# Substitutions in a minibinder for Enhancer of rudimentary homolog

Target, Enhancer of rudimentary homolog from Batrachochytrium dendrobatidis: MERQTRSWVEQGMKGTLKKDQHTILLLQAETTQRVWADFSTVEQAMEELISYFEHSLKEKAPNKLTLKYQIADFNRYIDTTPDIGCLVFDHETKSYVPHDKTWIKKQVFTMLRGIVVNK

Starting binder, 69 residues: RRFRDEDGPLPFPAEELPPEAIRNVAEFLFERGWRYALLDFARSFPQWREAVPPERARAIEEALERVRQ

Folding the sequences together gives this model.
């Protein structure tokens, strides 16, 4: 099931652009701590951001056996986080395009498709 | 896990960026208060002064002076 889902996503990306887009994710989770990570694709950056969010949920409820959330929970996390942004390389212009919380929420929504996540 | 502290340089490629890209990145970091990343960027792309409007460049220079000690 998961393998098939990734297969059609990869083929869809073949039809649009088959290039890595170097993505630098910049995050300020607390008032004094600013951190960054970089990725070969926007999808990888968003997957890591989702994992970062999920880790924060697990810390708040360490005794729960499963993790359940909706896209609204993710969006609230993004909106209440002091700062999140990313720089995405565009091969056509050879430029890093900055993106804000709104753009990030749209990317994640597309990946999760507005579903309830139960892990 | 994969995240690194801001006090090091962001992993921009070695190749030259066009002026608009330099302006966009410098303004993005400045407006969001990423002072250390901005300092490292300004060192890597010293042409940033010509890429941003003069009033903005002065504000950025003042912020960088505070970071340099």
């Amino acid at each position: 099931m998961e393998r098939q889902t990734r297969s059609w996503v990869e083929q869809g990306m073949k039809g649009t652009l088959k290039k890595d887009q170097h993505t630098i994710l910049l995050l300020q989770a607390e008032t004094t701590q600013r951190v960054w990570a970089d990725f070969s694709t926007v999808e990888q950056a968003m997957e890591e951001l989702i994992s970062y969010f999920e880790h924060s949920l697990k810390e708040k409820a360490p005794n729960k056996l499963t993790l359940k959330y909706q896209i609204a929970d993710f969006n609230r996390y993004i909106d209440t986080t002091p700062d999140i942004g990313c720089l995405v390389f565009d091969h056509e212009t050879k430029s890093y395009v900055p993106h804000d919380k709104t753009w990030i929420k749209k990317q994640v929504f597309t990946m999760l498709r507005g579903i309830v996540v139960n892990k | 896990r994969r995240f690194r502290d801001e006090d090091g340089p962001l992993p921009f490629p070695a190749e030259e960026l066009p002026p608009e890209a330099i302006r966009n990145v410098a303004e993005f970091l400045f407006e969001r208060g990423w002072r250390y990343a901005l300092l490292d960027f300004a060192r890597s792309f010293p042409q940033w002064r010509e890429a941003v409007p003069p009033e903005r460049a002065r504000a950025i220079e003042e912020a960088l002076e505070r970071v340099r000690q």

The site spans several target strands, their connecting loops and part of a helix. The binder's opening loop runs along target residues Arg34 to Asp38 and continues toward Tyr96, while its first helix lies over the target's Leu87 and Pro98 and ends near Asp83. All structures and binding outcomes here are computed, and none is measured. Each candidate is made from, and compared with, the parent, meaning the best design so far.

1. True or false: with Leu17Val, the binder no longer binds as well as the parent. Prediction: true, it binds less well. Leu17, in a binder loop, only grazes the target's Lys94 and Tyr96. Valine settles against target Ser95, but binder Pro11 loses target Ile24 and Asp38, and binder Pro18 loses target Lys94. These losses may outweigh the gain.

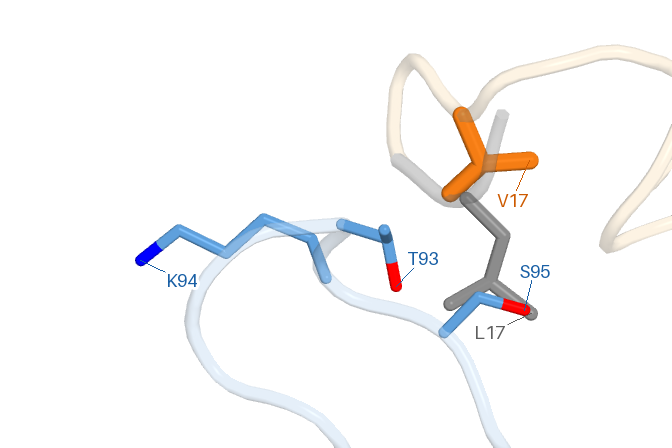
Leu17Val beside target Thr93, Lys94 and Ser95, with the old side chain in gray, the new one in orange and target residues in blue. These views use one predicted model apiece and draw its polar contacts as dashes; the text follows the consensus of the predictions, so the two can differ.

2. Is the Ala14Glu candidate a stronger binder than the parent, or a weaker one? Prediction: a weaker one. Neither alanine nor glutamate makes a lasting contact with the target from this loop position, so the contacts leave the decline unexplained.

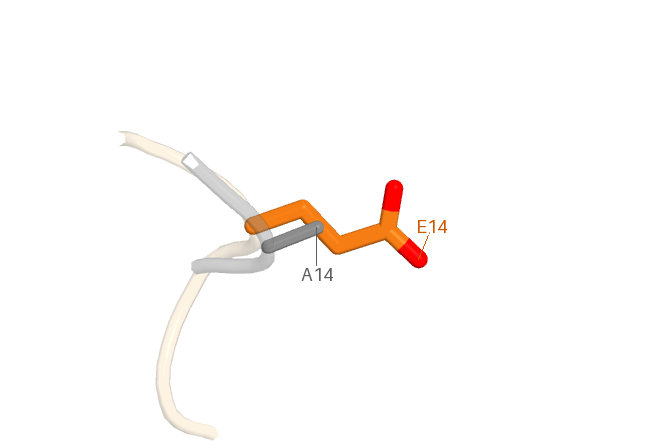
Ala14Glu, with no target residue near enough to be drawn.

3. After Arg32Phe, does binding go down? Prediction: yes, sharply. Arg32, in the binder's first helix, forms a salt bridge with target Asp83 and hydrogen-bonds to the backbone of target Ile84, while its own backbone bonds to target Arg34. Phenylalanine has no charge or side-chain donor and merely brushes Arg34 and Asp83. Binder Gly33 and Trp34 also lose their hydrogen bonds to the target. New packing by binder Leu10 and Val25 apparently cannot make up for this polar network.

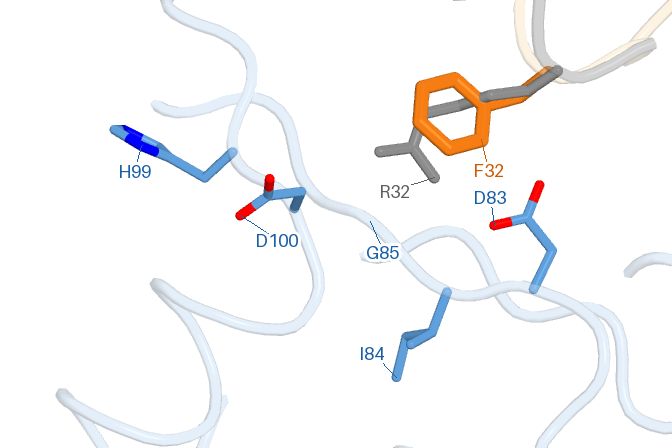
Arg32Phe with target Asp83, Ile84, Gly85, His99 and Asp100.

4. True or false: Arg32Val leaves the binder holding the target less well than the parent does. Prediction: true, far less well. The candidate cannot be placed reliably on the target, so its contacts are unknown. A short, nonpolar valine offers nothing to the target's Asp83 carboxylate or Ile84 backbone, which is the likely problem.

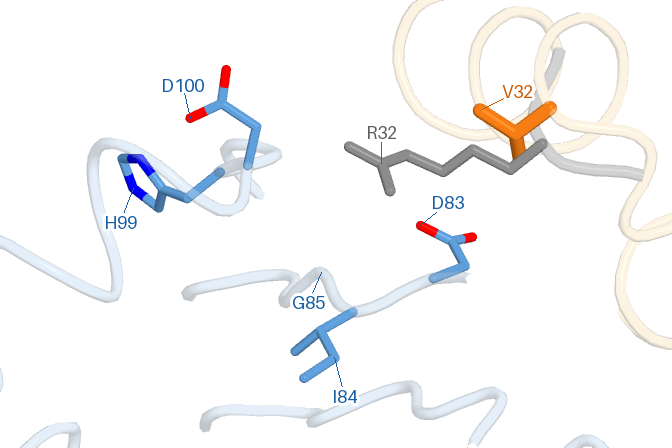
Arg32Val overlaid on the parent's pose, near target Asp83, Ile84 and Gly85.

5. Which better describes the Phe12Tyr candidate, stronger or weaker than the parent? Prediction: much weaker. The binder's loop residue Phe12 nestles among target Ile24, Leu87 and Tyr96. Tyrosine keeps Ile24 and Tyr96 but loses Leu87, and binder Pro11 slips off Ile24. The added hydroxyl probably fits badly in this hydrophobic patch, since burying a polar group without a partner is costly.

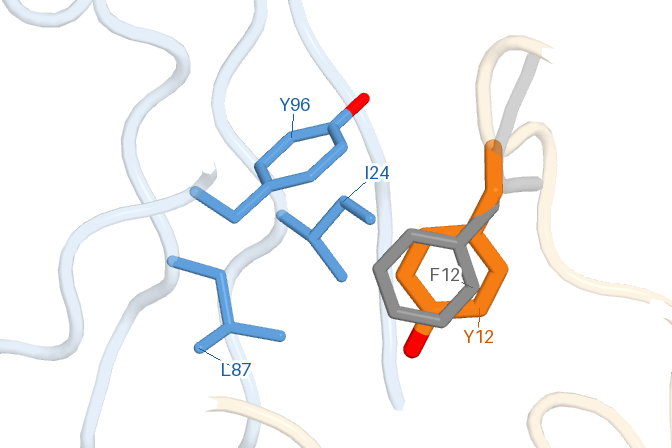
Phe12Tyr with target Ile24, Leu87 and Tyr96.

6. Does binding fall with Phe3Tyr? Prediction: yes, it falls. Phe3, in the binder's opening loop, sits in a pocket lined by target Leu25, Leu27, Val35, Trp36, Ala37, Glu48 and Tyr52. Tyrosine retains all of these except Leu25. The hydroxyl may keep the ring from seating fully against the pocket's nonpolar wall.

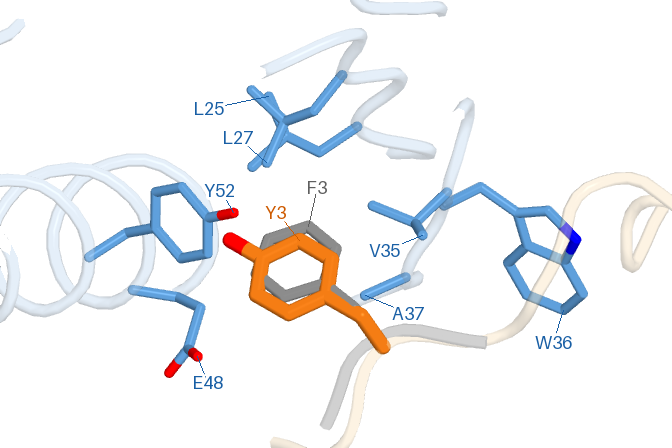
Phe3Tyr with target residues including Leu25, Leu27, Trp36, Glu48 and Tyr52.

7. True or false: the Trp34Glu candidate binds less well than the parent. Prediction: true, by a wide margin. The binder's Trp34, just past its first helix, covers target Leu26, Leu27, Arg34 and Val35 and hydrogen-bonds to target Asp83. With glutamate, no dependable binding arrangement emerges. Removing the broad ring and bringing a negative charge near Asp83 plausibly both hurt.

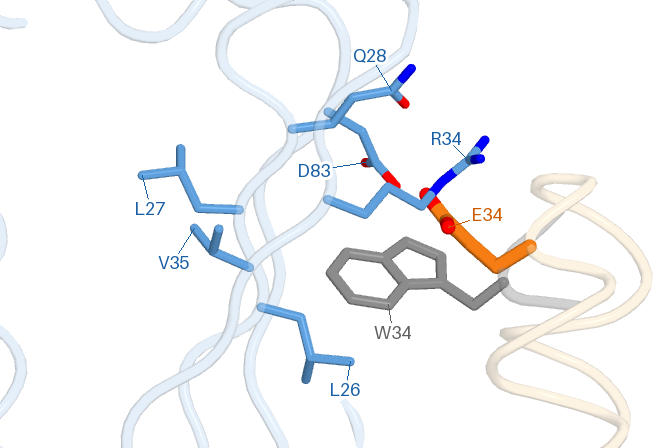
Trp34Glu overlaid on the parent's pose, near target Leu26, Leu27, Arg34, Val35 and Asp83.

8. Does Leu10Phe make a stronger binder than the parent, or a weaker one? Prediction: a weaker one. Leu10, in the binder's loop, rests against target Trp36. Phenylalanine also reaches target Ile24 and Leu26, and binder Val25 gains target Tyr96, but binder Phe12 loses target Leu87. Phe12Tyr lost that same contact, which suggests that the seating of Phe12 matters more than extra packing nearby.

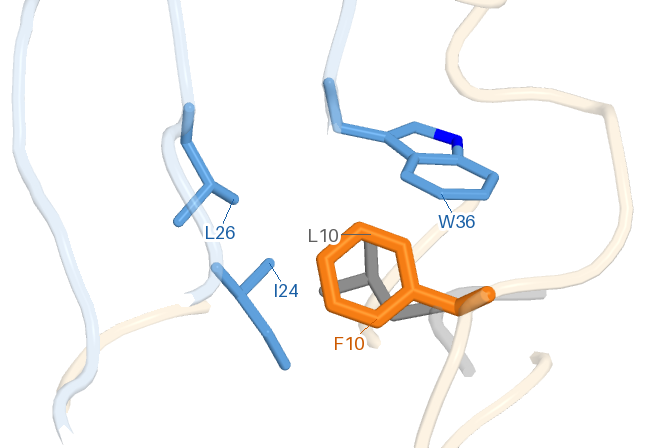
Leu10Phe with target Ile24, Leu26 and Trp36.

9. After Ala21Leu, does binding decrease? Prediction: yes, it decreases. Ala21, in the binder's first helix, lies against target Ser95. Leucine keeps that contact and adds target Tyr96, while binder Pro18 loses target Lys94. The larger side chain may act as a wedge where helix and target approach closely.

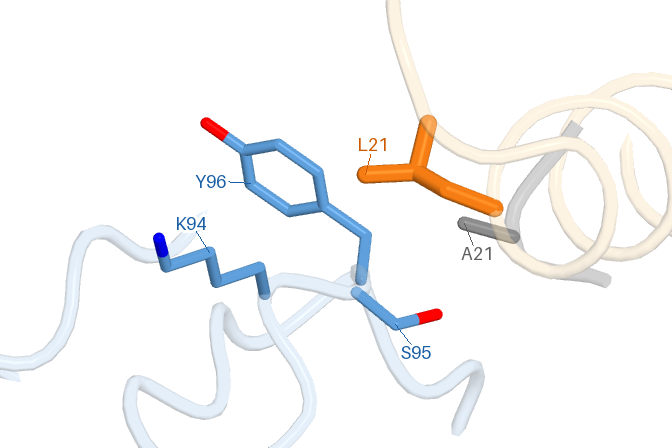
Ala21Leu with target Lys94, Ser95 and Tyr96.

10. True or false: with Arg2Glu, the binder falls short of the parent. Prediction: false, it binds about as well. Arg2, at the start of the binder's loop, hydrogen-bonds to the backbone of target Asp38 and leans on target Phe39 and Glu48. Glutamate gives these up and only skims target Trp36 and Ala37. The arginine's contacts seem to contribute little, perhaps because a chain end is mobile. The parent stays unchanged.

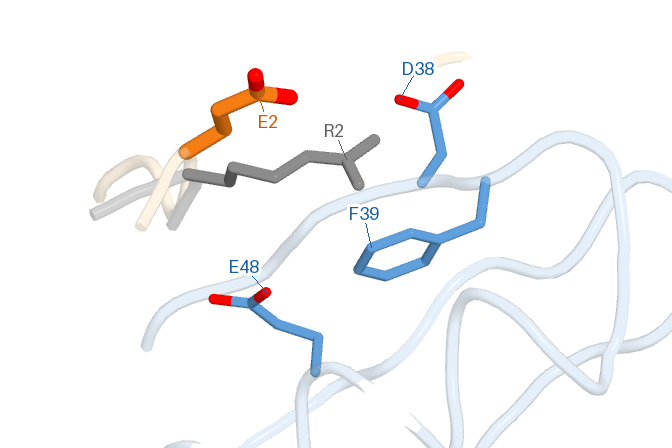
Arg2Glu with target Asp38, Phe39 and Glu48.

11. Is the Val25Lys candidate better described as stronger or weaker than the parent? Prediction: far weaker. Val25 projects from the binder's first helix onto target Leu87. The lysine version has no trustworthy placement on the target. A long, charged side chain probably cannot be accommodated against this hydrophobic surface.

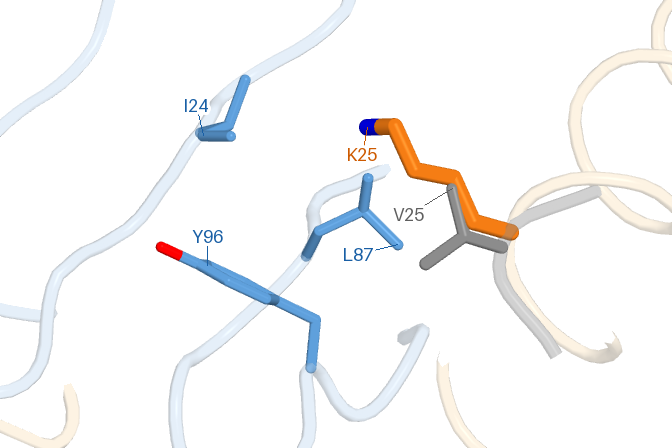
Val25Lys overlaid on the parent's pose, near target Ile24, Leu87 and Tyr96.

12. With Asn24Glu, does binding go down? Prediction: no, it goes up. Asn24, in the binder's first helix, lightly touches target Tyr96 and Pro98, and glutamate grazes only Pro98. Binder Val25 gains target Tyr96, while binder Pro11, Phe12 and Pro18 lose target Ile24, Tyr96 and Lys94, respectively. These mixed changes do not explain the improvement, though glutamate generally suits a helix better than asparagine. This candidate becomes the parent.

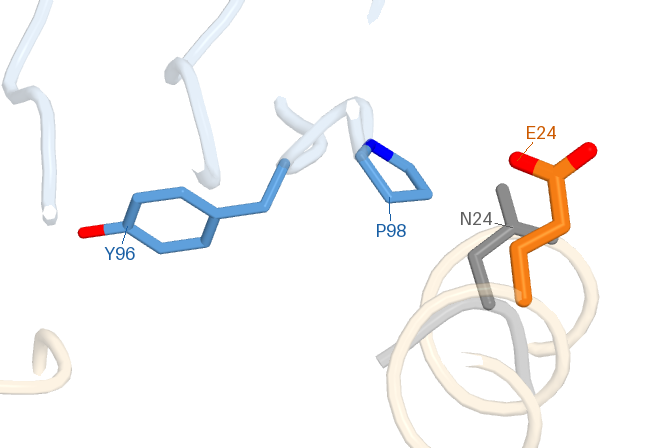
Asn24Glu with target Tyr96 and Pro98.

13. True or false: Gly33Ile binds less well than the parent. Prediction: true, it is weaker. Both residues hydrogen-bond through their backbone to target Arg34, and binder Phe12 and Phe28 even gain contacts with target Tyr96 and Gly85. The contacts therefore give no reason for the loss. One possibility is that this loop position, immediately after the helix, needs a backbone shape that glycine adopts more easily.

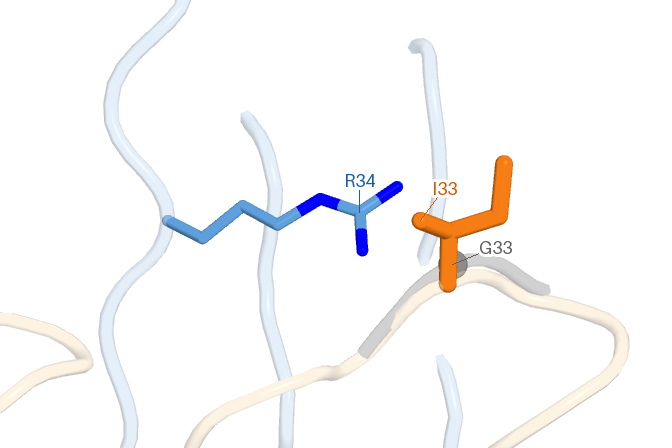
Gly33Ile with target Arg34.

14. Which is the Arg32Asn candidate, a stronger binder than the parent or a weaker one? Prediction: a much weaker one. Its position on the target is too uncertain to read contacts from. Asparagine can donate hydrogen bonds, but it is short and neutral, so it cannot replace the salt bridge to target Asp83. Together with phenylalanine and valine, it suggests that this position needs arginine's reach and positive charge.

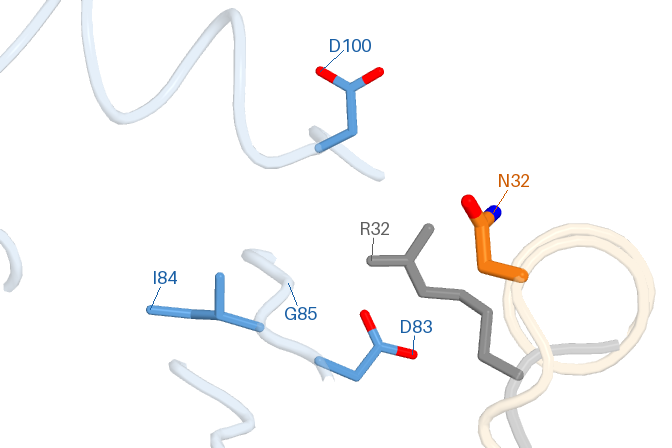
Arg32Asn with target Asp83, Ile84, Gly85 and Asp100.

15. After Glu15Leu, does binding decline? Prediction: no, it improves. Glu15, in the binder's loop, has no persistent contact with the target, whereas leucine lies against target Phe89. Covering that aromatic ring with a nonpolar side chain probably extends the hydrophobic interface. This candidate, which also carries Asn24Glu, becomes the parent.

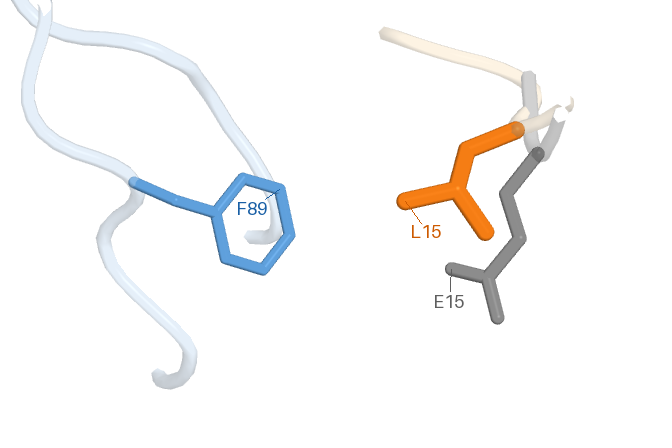
Glu15Leu with target Phe89.

16. True or false: with Phe28Leu, the binder no longer matches the parent. Prediction: true, it binds far less well. In the parent, Phe28 extends from the binder's first helix across target Leu87, Pro98 and His99. The leucine candidate yields no reliable arrangement with the target. Leucine is still hydrophobic, so the size and flat face of the ring are probably what count.

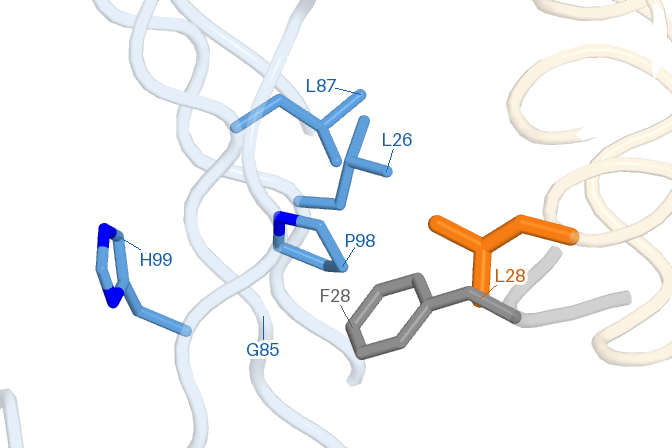
Phe28Leu with target Leu26, Gly85, Leu87, Pro98 and His99.

17. Is the Ala21Met candidate stronger or weaker than the parent? Prediction: much weaker. Methionine keeps the alanine's contact with target Ser95 and adds target Val97, so lost contacts do not account for the drop. As with leucine here, a larger side chain touches more and fares worse, suggesting there is little room between the helix and the target.

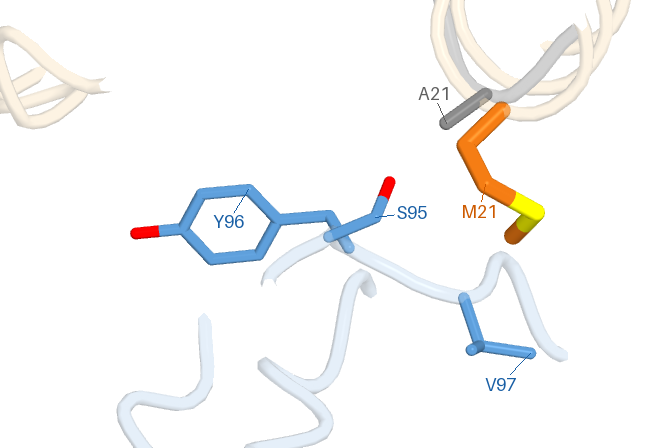
Ala21Met with target Ser95, Tyr96 and Val97.

18. Does binding go down with Leu17Ala? Prediction: no, it goes up. Leu17 makes only glancing contact with target Phe89, Lys94, Ser95 and Tyr96, while alanine sits against Ser95. Binder Gly8 gains a backbone hydrogen bond to target Trp36, and binder Phe12 and Leu15 gain target Tyr96 and Lys94. Binder Phe3 loses target Glu48, and binder Ala21 loses Ser95. Valine also reached Ser95 yet fared worse, in an earlier parent, so that contact alone is no explanation. The loop may settle better around a very small, unbranched side chain. This substitution is kept.

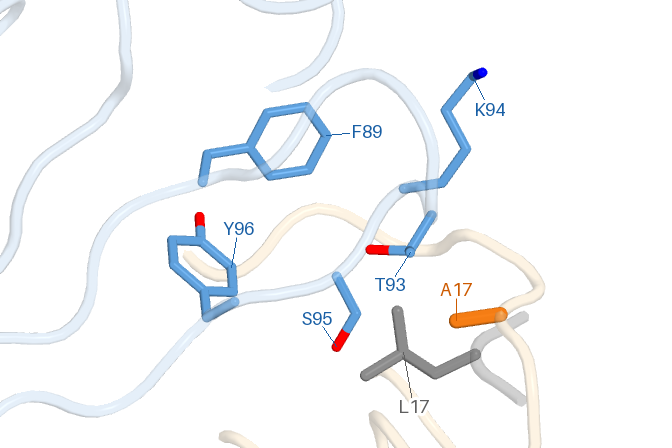
Leu17Ala with target Phe89, Thr93, Lys94, Ser95 and Tyr96.

The best design carries Glu15Leu/Leu17Ala/Asn24Glu. It is predicted to bind far better than the starting binder, and its modelled interface is a confident one.

Final binder: RRFRDEDGPLPFPALEAPPEAIREVAEFLFERGWRYALLDFARSFPQWREAVPPERARAIEEALERVRQ

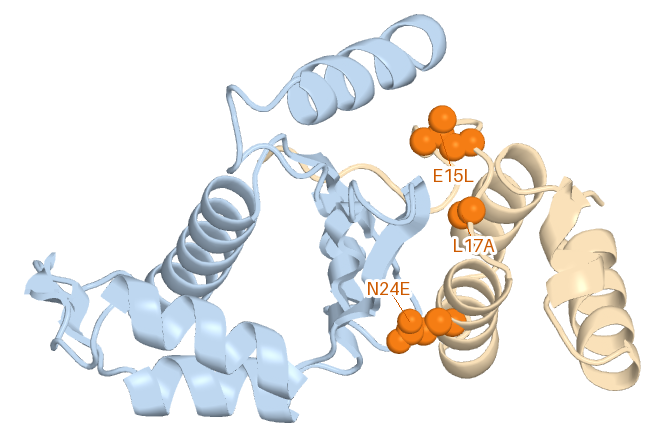
The final complex, with the target in pale blue, the binder in pale orange and side chains that differ from the start as orange spheres.

What does this target want from a binder? The predictions favor an aromatic and hydrophobic core. Binder Phe3 fills the pocket by target Leu25 and Tyr52, and binder Phe12, Val25 and Phe28 gather around target Leu87. Binder Trp34 covers target Leu26 and Val35 and shares target Asp83 with binder Arg32, whose long, positive side chain appears essential. Backbone hydrogen bonds from the binder's opening loop to target Arg34 and Trp36 persist in the final design, although no candidate tests them directly.

Around that core, the predictions favor leucine at binder position 15 to cover target Phe89, alanine at 17 and 21 near target Ser95, glutamate at 24 and glycine at 33. Position 2 tolerates a charge reversal. They disfavor hydroxyls on binder Phe3 or Phe12, lysine at 25, glutamate at 14 or 34, leucine in place of the ring at 28, neutral replacements for Arg32, and added bulk at 10 or 21, even when that bulk touches more of the target.